# Shaping a nanobody against a phosphopantetheine attachment site

The starting design is a nanobody (VHH) that sits across helices and adjoining loops of its target, a phosphopantetheine attachment site domain from Bacillaceae. All structures and binding outcomes here are computed rather than measured.

Target: MESTKHKILSLLSSEHSGVFPIEQIQEHLTLFEIGFDSVRYMEFIVLVEEMLNIEYPDNLLDIDSSMTVREIISTVLTVDV

Starting design: EVQLVESGGGLVQAGGSLRLSCAASGSTLSIYSLRWYRQAPGKQRELVASIYKSGNTRYVDSVKGRFTISRDNAENTLYLQMNSLKPEDTAVYYCWDLYLRIRGGHYWGQGTQVTVSS

This is the structural model for those sequences.
């Protein structure tokens, strides 16, 4: 266990779609600051869909350079009803 | 510029079948998530089916057991096999590609009309 939040952080980390080890991924950092580009974001979304067995809502896919780790976690948790 | 091109629609009697196809003009369909949506007159566009990178599929309840989404990577084509069609399936059907959506925003093709007569 476990928490869905921890699983999301793992998917953002170098273990999966990201660049940095999970220990360096702080919630106030933007996705850009943790090394994400459109390709890594795409892979993260695929991993989230597979982990939660869901379709990530089309209207939630738009992000900008200010999107933080905290915000993406919150968004994913909202989708994981 | 990449465009999604849907085909295979038509007029069919209730209980009939159609197979829809989707291709990307000027590119290939991505290996990422692909979906079919539909839009009936006066209604919002709604999700019908999804296929993921893993090959796993999901369907909305109203089409489960009747529709099958599949992809053929060699043919660069997404399919929707629609069996046991009902008048409520009447809509314009659109395909959707996660890569194009993230890289280019909303890439909707013209769609393909499916009309199911009772």
């Amino acid at each position: 266990m476990e928490s869905t939040k921890h699983k999301i952080l793992s998917l953002l980390s170098s273990e999966h779609s990201g660049v940095f080890p999970i220990e360096q991924i702080q919630e106030h950092l933007t996705l850009f600051e943790i090394g994400f580009d459109s390709v890594r974001y795409m892979e993260f979304i695929v991993l989230v869909e597979e982990m939660l067995n869901i379709e990530y809502p089309d209207n939630l896919l738009d992000i900008d350079s200010s999107m933080t780790v905290r915000e993406i976690i919150s968004t994913v948790l909202t989708v994981d009803v | 510029e990449v465009q999604l091109v849907e085909s295979g629609g038509g007029l069919v009697q209730a209980g009939g079948s159609l197979r829809l196809s989707c291709a990307a003009s000027g590119s290939t369909l991505s290996i990422y998530s692909l979906r079919w949506y539909r839009q009936a007159p006066g209604k919002q566009r709604e999700l019908v089916a999804s296929i993921y990178k893993s090959g796993n599929t999901r369907y909305v309840d109203s089409v489960k057991g009747r529709f099958t989404i599949s992809r053929d990577n060699a043919e660069n084509t997404l399919y929707l096999q629609m069996n046991s069609l009902k008048p409520e399936d009447t809509a314009v059907y659109y395909c959707w590609d996660l890569y194009l959506r993230i890289r280019g925003g909303h890439y909707w093709g013209q769609g393909t009309q499916v009309t199911v007569s009772s």

Numbering runs sequentially along each chain, not by an antibody scheme. The binder's CDR3 loop lays Leu98, Tyr99 and Ile102 on a hydrophobic patch around target Met42, while its Arg101 pairs with target Asp58 and Asp62. Arg35 in CDR1 forms a salt bridge with target Glu49, and Tyr52 and Arg58 in CDR2 hold the target loop from Asn53 to Glu55. Each step alters the working design, the best one so far.

## Step 1: p.Ile102Phe

With p.Ile102Phe, predicted affinity decreases. Isoleucine rests against target Tyr41 and Met42, whereas the variant cannot be placed reliably. The larger, rigid ring may fit this patch poorly, and isoleucine stays.

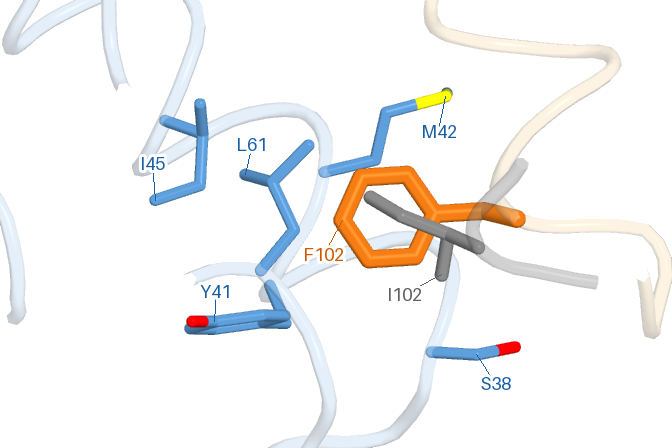
The change p.Ile102Phe near target Tyr41 and Met42, with the old side chain gray, the new one orange and target residues blue. Each close-up shows one of several predicted models, with close polar atoms joined by dashes; only those that persist from model to model count as bonds in the text.

## Step 2: p.Ile102Leu/p.Arg103Ile/p.His106Ser

The CDR3 variant p.Ile102Leu/p.Arg103Ile/p.His106Ser ranks better and becomes the working design. Leu102 still meets target Tyr41 and Met42. Where Arg103 only grazed target Ser38, isoleucine covers Ser38, Val39 and Met42. Ser106 gives up histidine's marginal contact with target Asp58, and binder Lys53 loses its salt bridge to target Glu43. The added hydrophobic packing plausibly helps, although no change is tested alone.

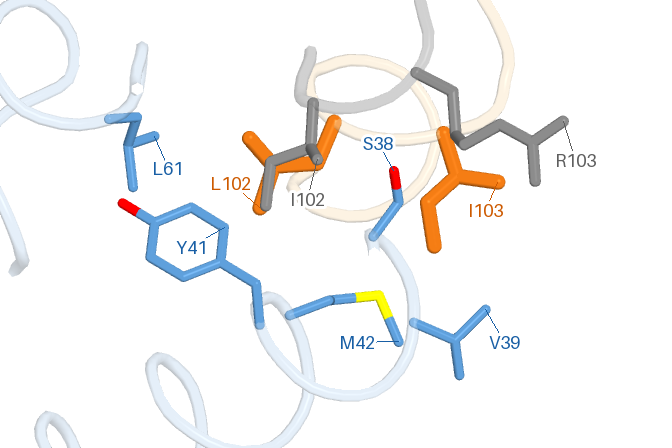
The changes p.Ile102Leu/p.Arg103Ile beside target Ser38, Val39, Tyr41 and Met42.

## Step 3: p.Tyr99Leu

Predicted affinity is far lower with p.Tyr99Leu, which is dropped. The tyrosine lies against target Met42, and with leucine no dependable pose emerges. Hydrophobicity alone seems insufficient here, perhaps because a shorter, branched side chain lacks reach.

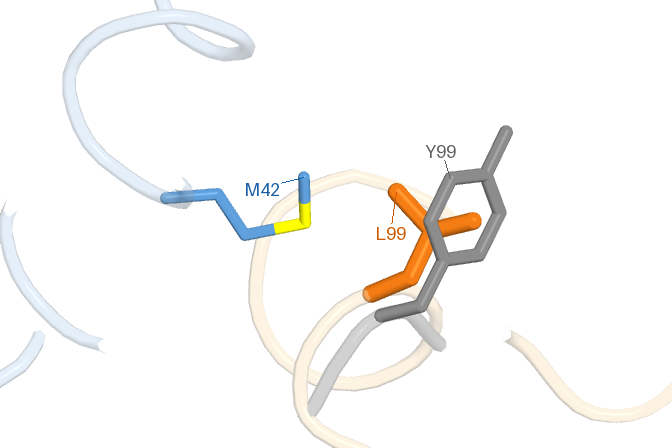
The change p.Tyr99Leu beside target Met42.

## Step 4: p.Ser33Leu/p.Leu98Pro/p.Leu102Ile

Combining p.Ser33Leu/p.Leu98Pro/p.Leu102Ile gives a much poorer predicted binder, so the working design stands. Binder Ser33 had hydrogen-bonded to target Glu49, Leu98 had touched target Met42 and Ile45, and Leu102 target Tyr41 and Met42. The new arrangement is uncertain. Proline could distort CDR3 by restricting its backbone, but its effect is not isolated.

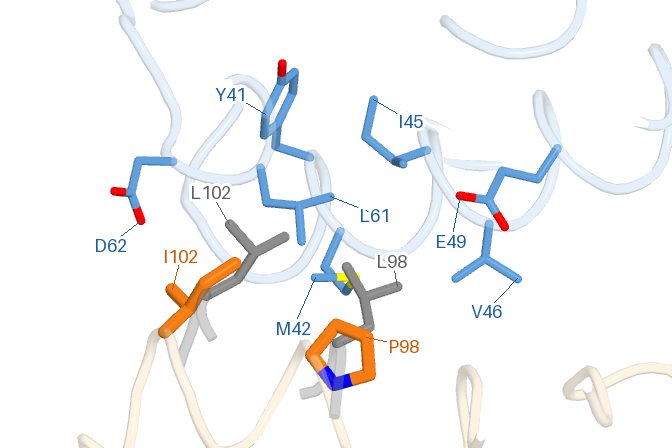
The changes p.Leu98Pro/p.Leu102Ile near target Tyr41, Met42 and Ile45.

## Step 5: p.Arg101Lys/p.Leu102Phe/p.Ile103Tyr

The variant p.Arg101Lys/p.Leu102Phe/p.Ile103Tyr ranks far worse and is discarded. The original CDR3 residues span the target from Asp58 and Asp62 to Val39 and Met42; their replacements yield no trustworthy pose. Adjacent aromatic rings may crowd the helix surface, and lysine offers fewer hydrogen-bond donors than arginine.

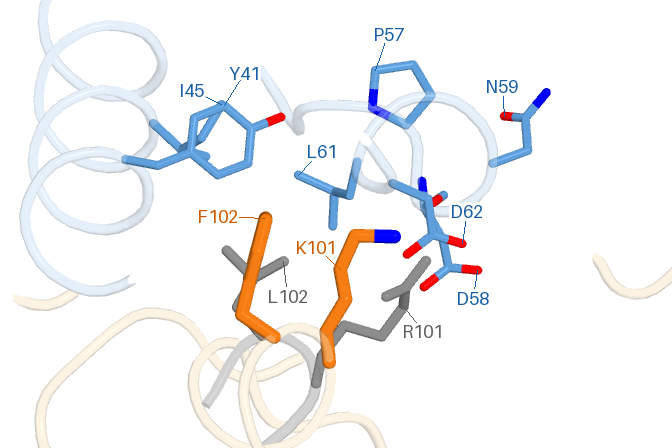
The changes p.Arg101Lys/p.Leu102Phe, overlaid on the earlier pose near target Tyr41, Asp58 and Asp62.

## Step 6: p.Trp96Glu/p.Leu102Glu

After p.Trp96Glu/p.Leu102Glu, predicted affinity decreases sharply, and neither change is kept. In CDR3, Trp96 had hydrogen-bonded to target Asp58 and leaned on Leu61, while Leu102 covered target Tyr41 and Met42. The variant's placement is unresolved. Glutamates probably suffer both from burial against nonpolar groups and from repulsion by this acidic target.

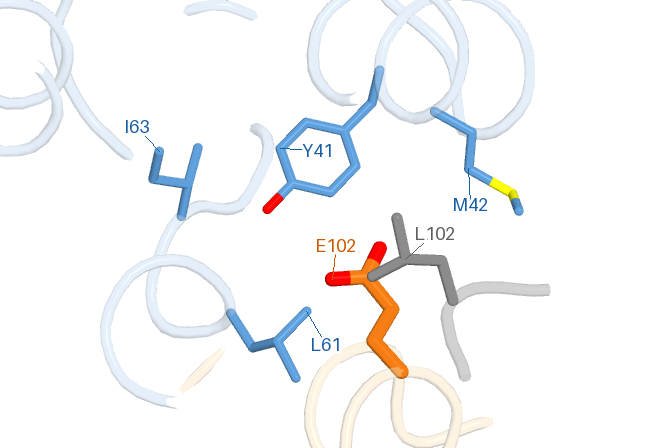
The change p.Leu102Glu among target Tyr41, Met42, Leu61 and Ile63.

## Step 7: p.Arg58Lys/p.Leu102Asn

The pair p.Arg58Lys/p.Leu102Asn ranks much worse and is set aside. Binder Arg58 had bonded to the backbone of target Asn53 and paired with Glu55. Lysine keeps the charge but may miss that geometry, while Asn102 brings a polar amide to the hydrophobic patch. Without a reliable pose, either could be responsible.

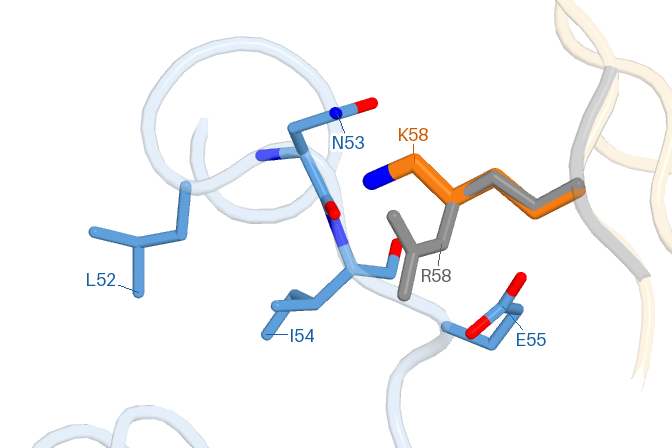
The change p.Arg58Lys, overlaid on the earlier pose beside target Asn53 and Glu55.

## Step 8: p.Tyr52Phe/p.Leu102Asp/p.Ile103Ala

With p.Tyr52Phe/p.Leu102Asp/p.Ile103Ala, predicted affinity is much lower, leaving the working design unchanged. Binder Tyr52 had hydrogen-bonded to the backbone of target Ile54 and Glu55, and phenylalanine lacks its hydroxyl. Aspartate and alanine also remove nonpolar surface facing target Met42. These explanations are tentative, since the modelled complex is uncertain.

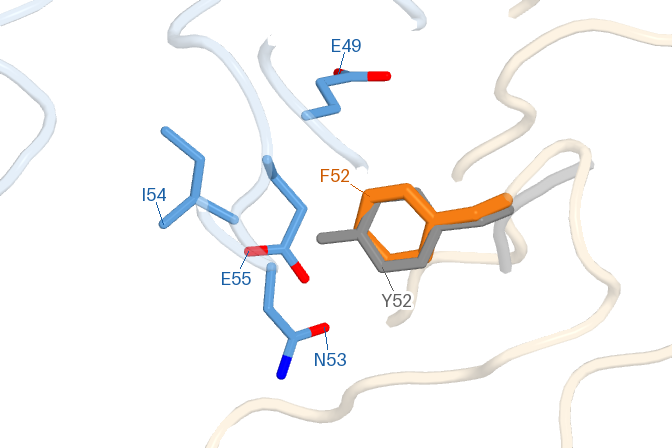
The change p.Tyr52Phe near target Glu49, Ile54 and Glu55.

## Step 9: p.Arg35Lys/p.Ser50Arg/p.Tyr99Phe

The variant p.Arg35Lys/p.Ser50Arg/p.Tyr99Phe ranks about the same and is not adopted. Lys35 loses arginine's bond to the backbone of target Tyr56 but pairs with both Glu49 and Glu55. In CDR2, Arg50 trades serine's bond to target Glu55 for bonds to Asn53 and the Ile54 backbone. Phe99 still touches target Met42. The binder shifts, and gains appear to offset losses.

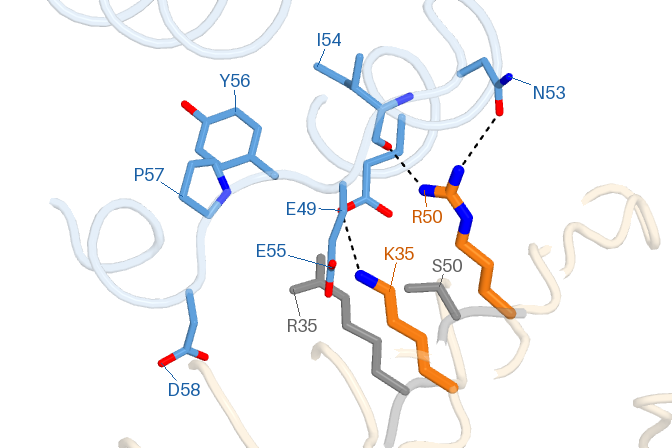
The changes p.Arg35Lys/p.Ser50Arg facing target Glu49, Asn53, Ile54 and Glu55.

## Step 10: p.Tyr52Leu/p.Leu98Arg

Introducing p.Tyr52Leu/p.Leu98Arg makes a far poorer predicted binder, which is rejected. Leucine cannot reproduce tyrosine's side-chain hydrogen bonds to the target loop, and Arg98 puts a charge where leucine met target Met42 and Ile45. Either might explain why no convincing pose is found.

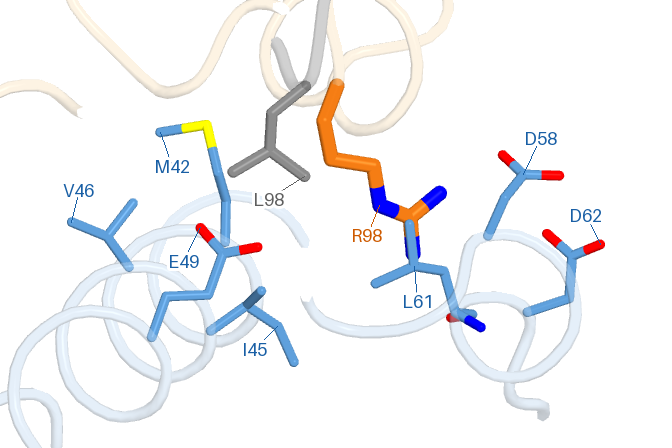
The change p.Leu98Arg, overlaid on the earlier pose near target Met42, Ile45 and Leu61.

## Step 11: p.Ser50Thr/p.Arg101Lys/p.Ile103Phe

For p.Ser50Thr/p.Arg101Lys/p.Ile103Phe, predicted affinity is lower, and the working design stands. Thr50 touches target Glu55 without serine's hydrogen bond. Lys101 keeps the salt bridges to target Asp58 and Asp62 but loses the Asp58 backbone bond. Phe103 retains isoleucine's partners, yet neighbouring Leu102 leaves target Tyr41. Several small losses may add up.

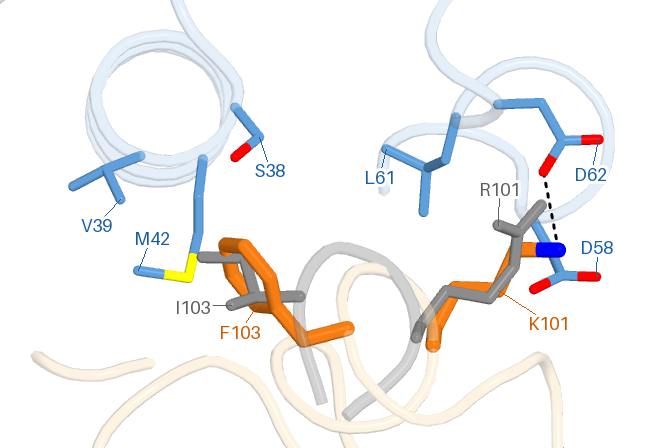
The changes p.Arg101Lys/p.Ile103Phe with target Val39, Met42, Asp58 and Asp62.

## Step 12: p.Ile103Phe

On its own, p.Ile103Phe ranks worse, so isoleucine remains. The ring reaches target Ser38 and Met42 but not Val39. As in step 11, binder Leu102 loses target Tyr41, and binder Tyr52 loses its bond to the target Glu55 backbone. The repetition suggests that the ring disturbs how the binder sits.

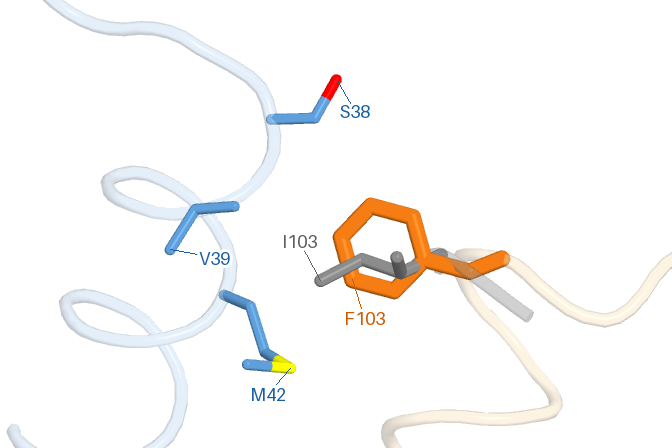
The change p.Ile103Phe beside target Ser38, Val39 and Met42.

## Step 13: p.Arg35Ala

With p.Arg35Ala, predicted affinity decreases greatly, and arginine is retained. Alanine can supply neither the salt bridge to target Glu49 nor the bond to the Tyr56 backbone, and the variant has no well-defined placement. Since lysine is tolerated in step 9, a long, positive side chain seems to be what matters.

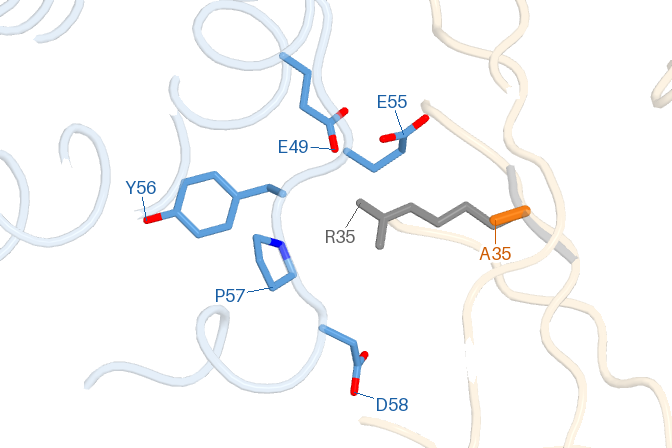
The change p.Arg35Ala, overlaid on the earlier pose near target Glu49, Glu55 and Tyr56.

## Step 14: p.Ser33Leu

With p.Ser33Leu in CDR1, predicted affinity increases, and the change joins the working design. Leucine forfeits serine's hydrogen bond to target Glu49 and only brushes Val46 and Glu49. However, binder Tyr52 gains a hydrogen bond to target Glu49, and binder Ser54 one to target Glu50, while some contacts with target Val46 and Glu55 disappear. The benefit may therefore be indirect, through repositioning of CDR2. This change was also present in step 4, showing how a combination can hide a useful member.

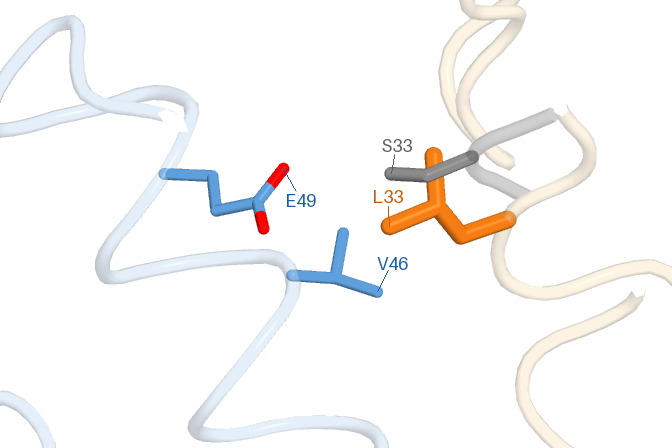
The change p.Ser33Leu beside target Val46 and Glu49.

## Step 15: p.Tyr52Met/p.Ile103Gly

The variant p.Tyr52Met/p.Ile103Gly ranks far worse and is not kept. Met52 lies against target Val46 and Glu50 but lacks tyrosine's hydrogen bond to Glu49. Gly103 loses isoleucine's remaining contact, with target Ser38, and may loosen CDR3. Their contributions cannot be separated.

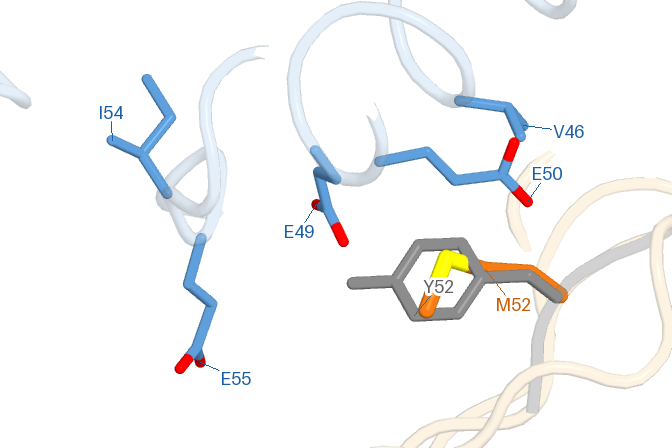
The change p.Tyr52Met near target Val46, Glu49 and Glu50.

## Step 16: p.Tyr99Arg/p.Leu102Ile

Together, p.Tyr99Arg/p.Leu102Ile give a better predicted binder, and both are carried forward. Arg99 preserves the contact with target Met42. Ile102 touches only target Leu61, where leucine also reached Tyr41 and Met42. Binder Arg58 loses its salt bridge to target Glu55, and binder Trp96 its hydrogen bond to target Asp58. The contacts do not explain the gain, although extra positive charge may suit the acidic target.

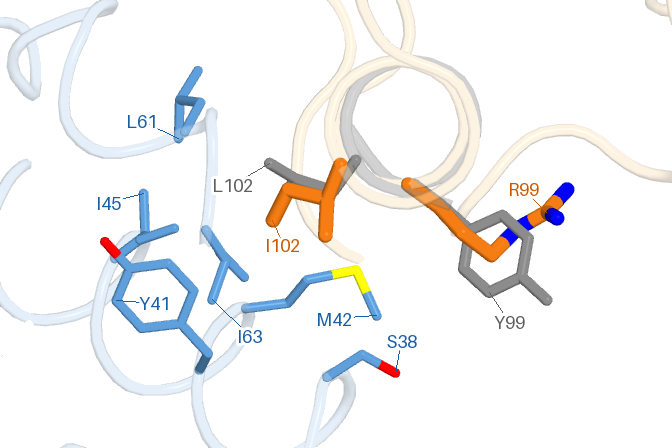
The changes p.Tyr99Arg/p.Leu102Ile near target Tyr41, Met42 and Leu61.

## The resulting design

The best design carries p.Ser33Leu/p.Tyr99Arg/p.Arg103Ile/p.His106Ser, with position 102 back at isoleucine. It ranks far better than the start, and its interface is predicted with confidence.

Final design: EVQLVESGGGLVQAGGSLRLSCAASGSTLSIYLLRWYRQAPGKQRELVASIYKSGNTRYVDSVKGRFTISRDNAENTLYLQMNSLKPEDTAVYYCWDLRLRIIGGSYWGQGTQVTVSS

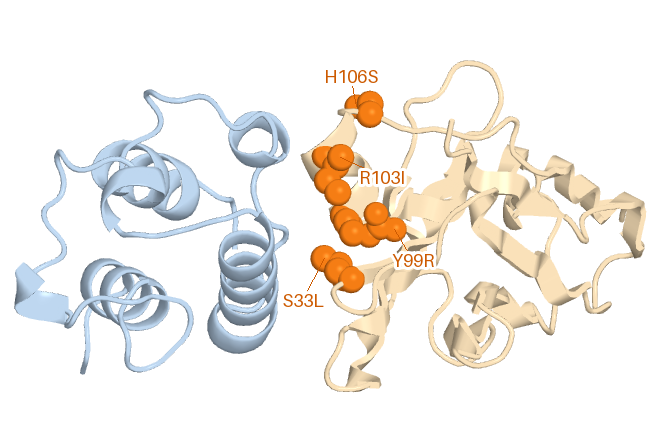
The final complex, with the target pale blue, the binder pale orange and side chains that differ from the start as orange spheres.

## What this target wants

The predictions favor a binder that covers target Met42, Ile45 and Leu61 with nonpolar side chains: Trp96, Leu98, and isoleucine or leucine at 102. Isoleucine is preferred at binder position 103, although it has no steady contact in the final model. At 99, arginine or an aromatic ring can lie against target Met42, whereas leucine fares badly.

Around this patch, they favor positive charges and hydrogen-bond donors. Binder Arg35 and Tyr52 engage target Glu49, binder Ser54 and Asn56 reach target Glu50, binder Arg58 holds target Asn53 and nearby backbone, and binder Arg101 pairs with target Asp58 and Asp62. Leucine outranks serine at binder position 33 despite little direct contact.

Single changes argue against alanine at binder position 35 and phenylalanine at 102 or 103. Combined changes suggest, less firmly, avoiding acidic or polar residues at 96 and 102, proline or arginine at 98, and any replacement of Tyr52.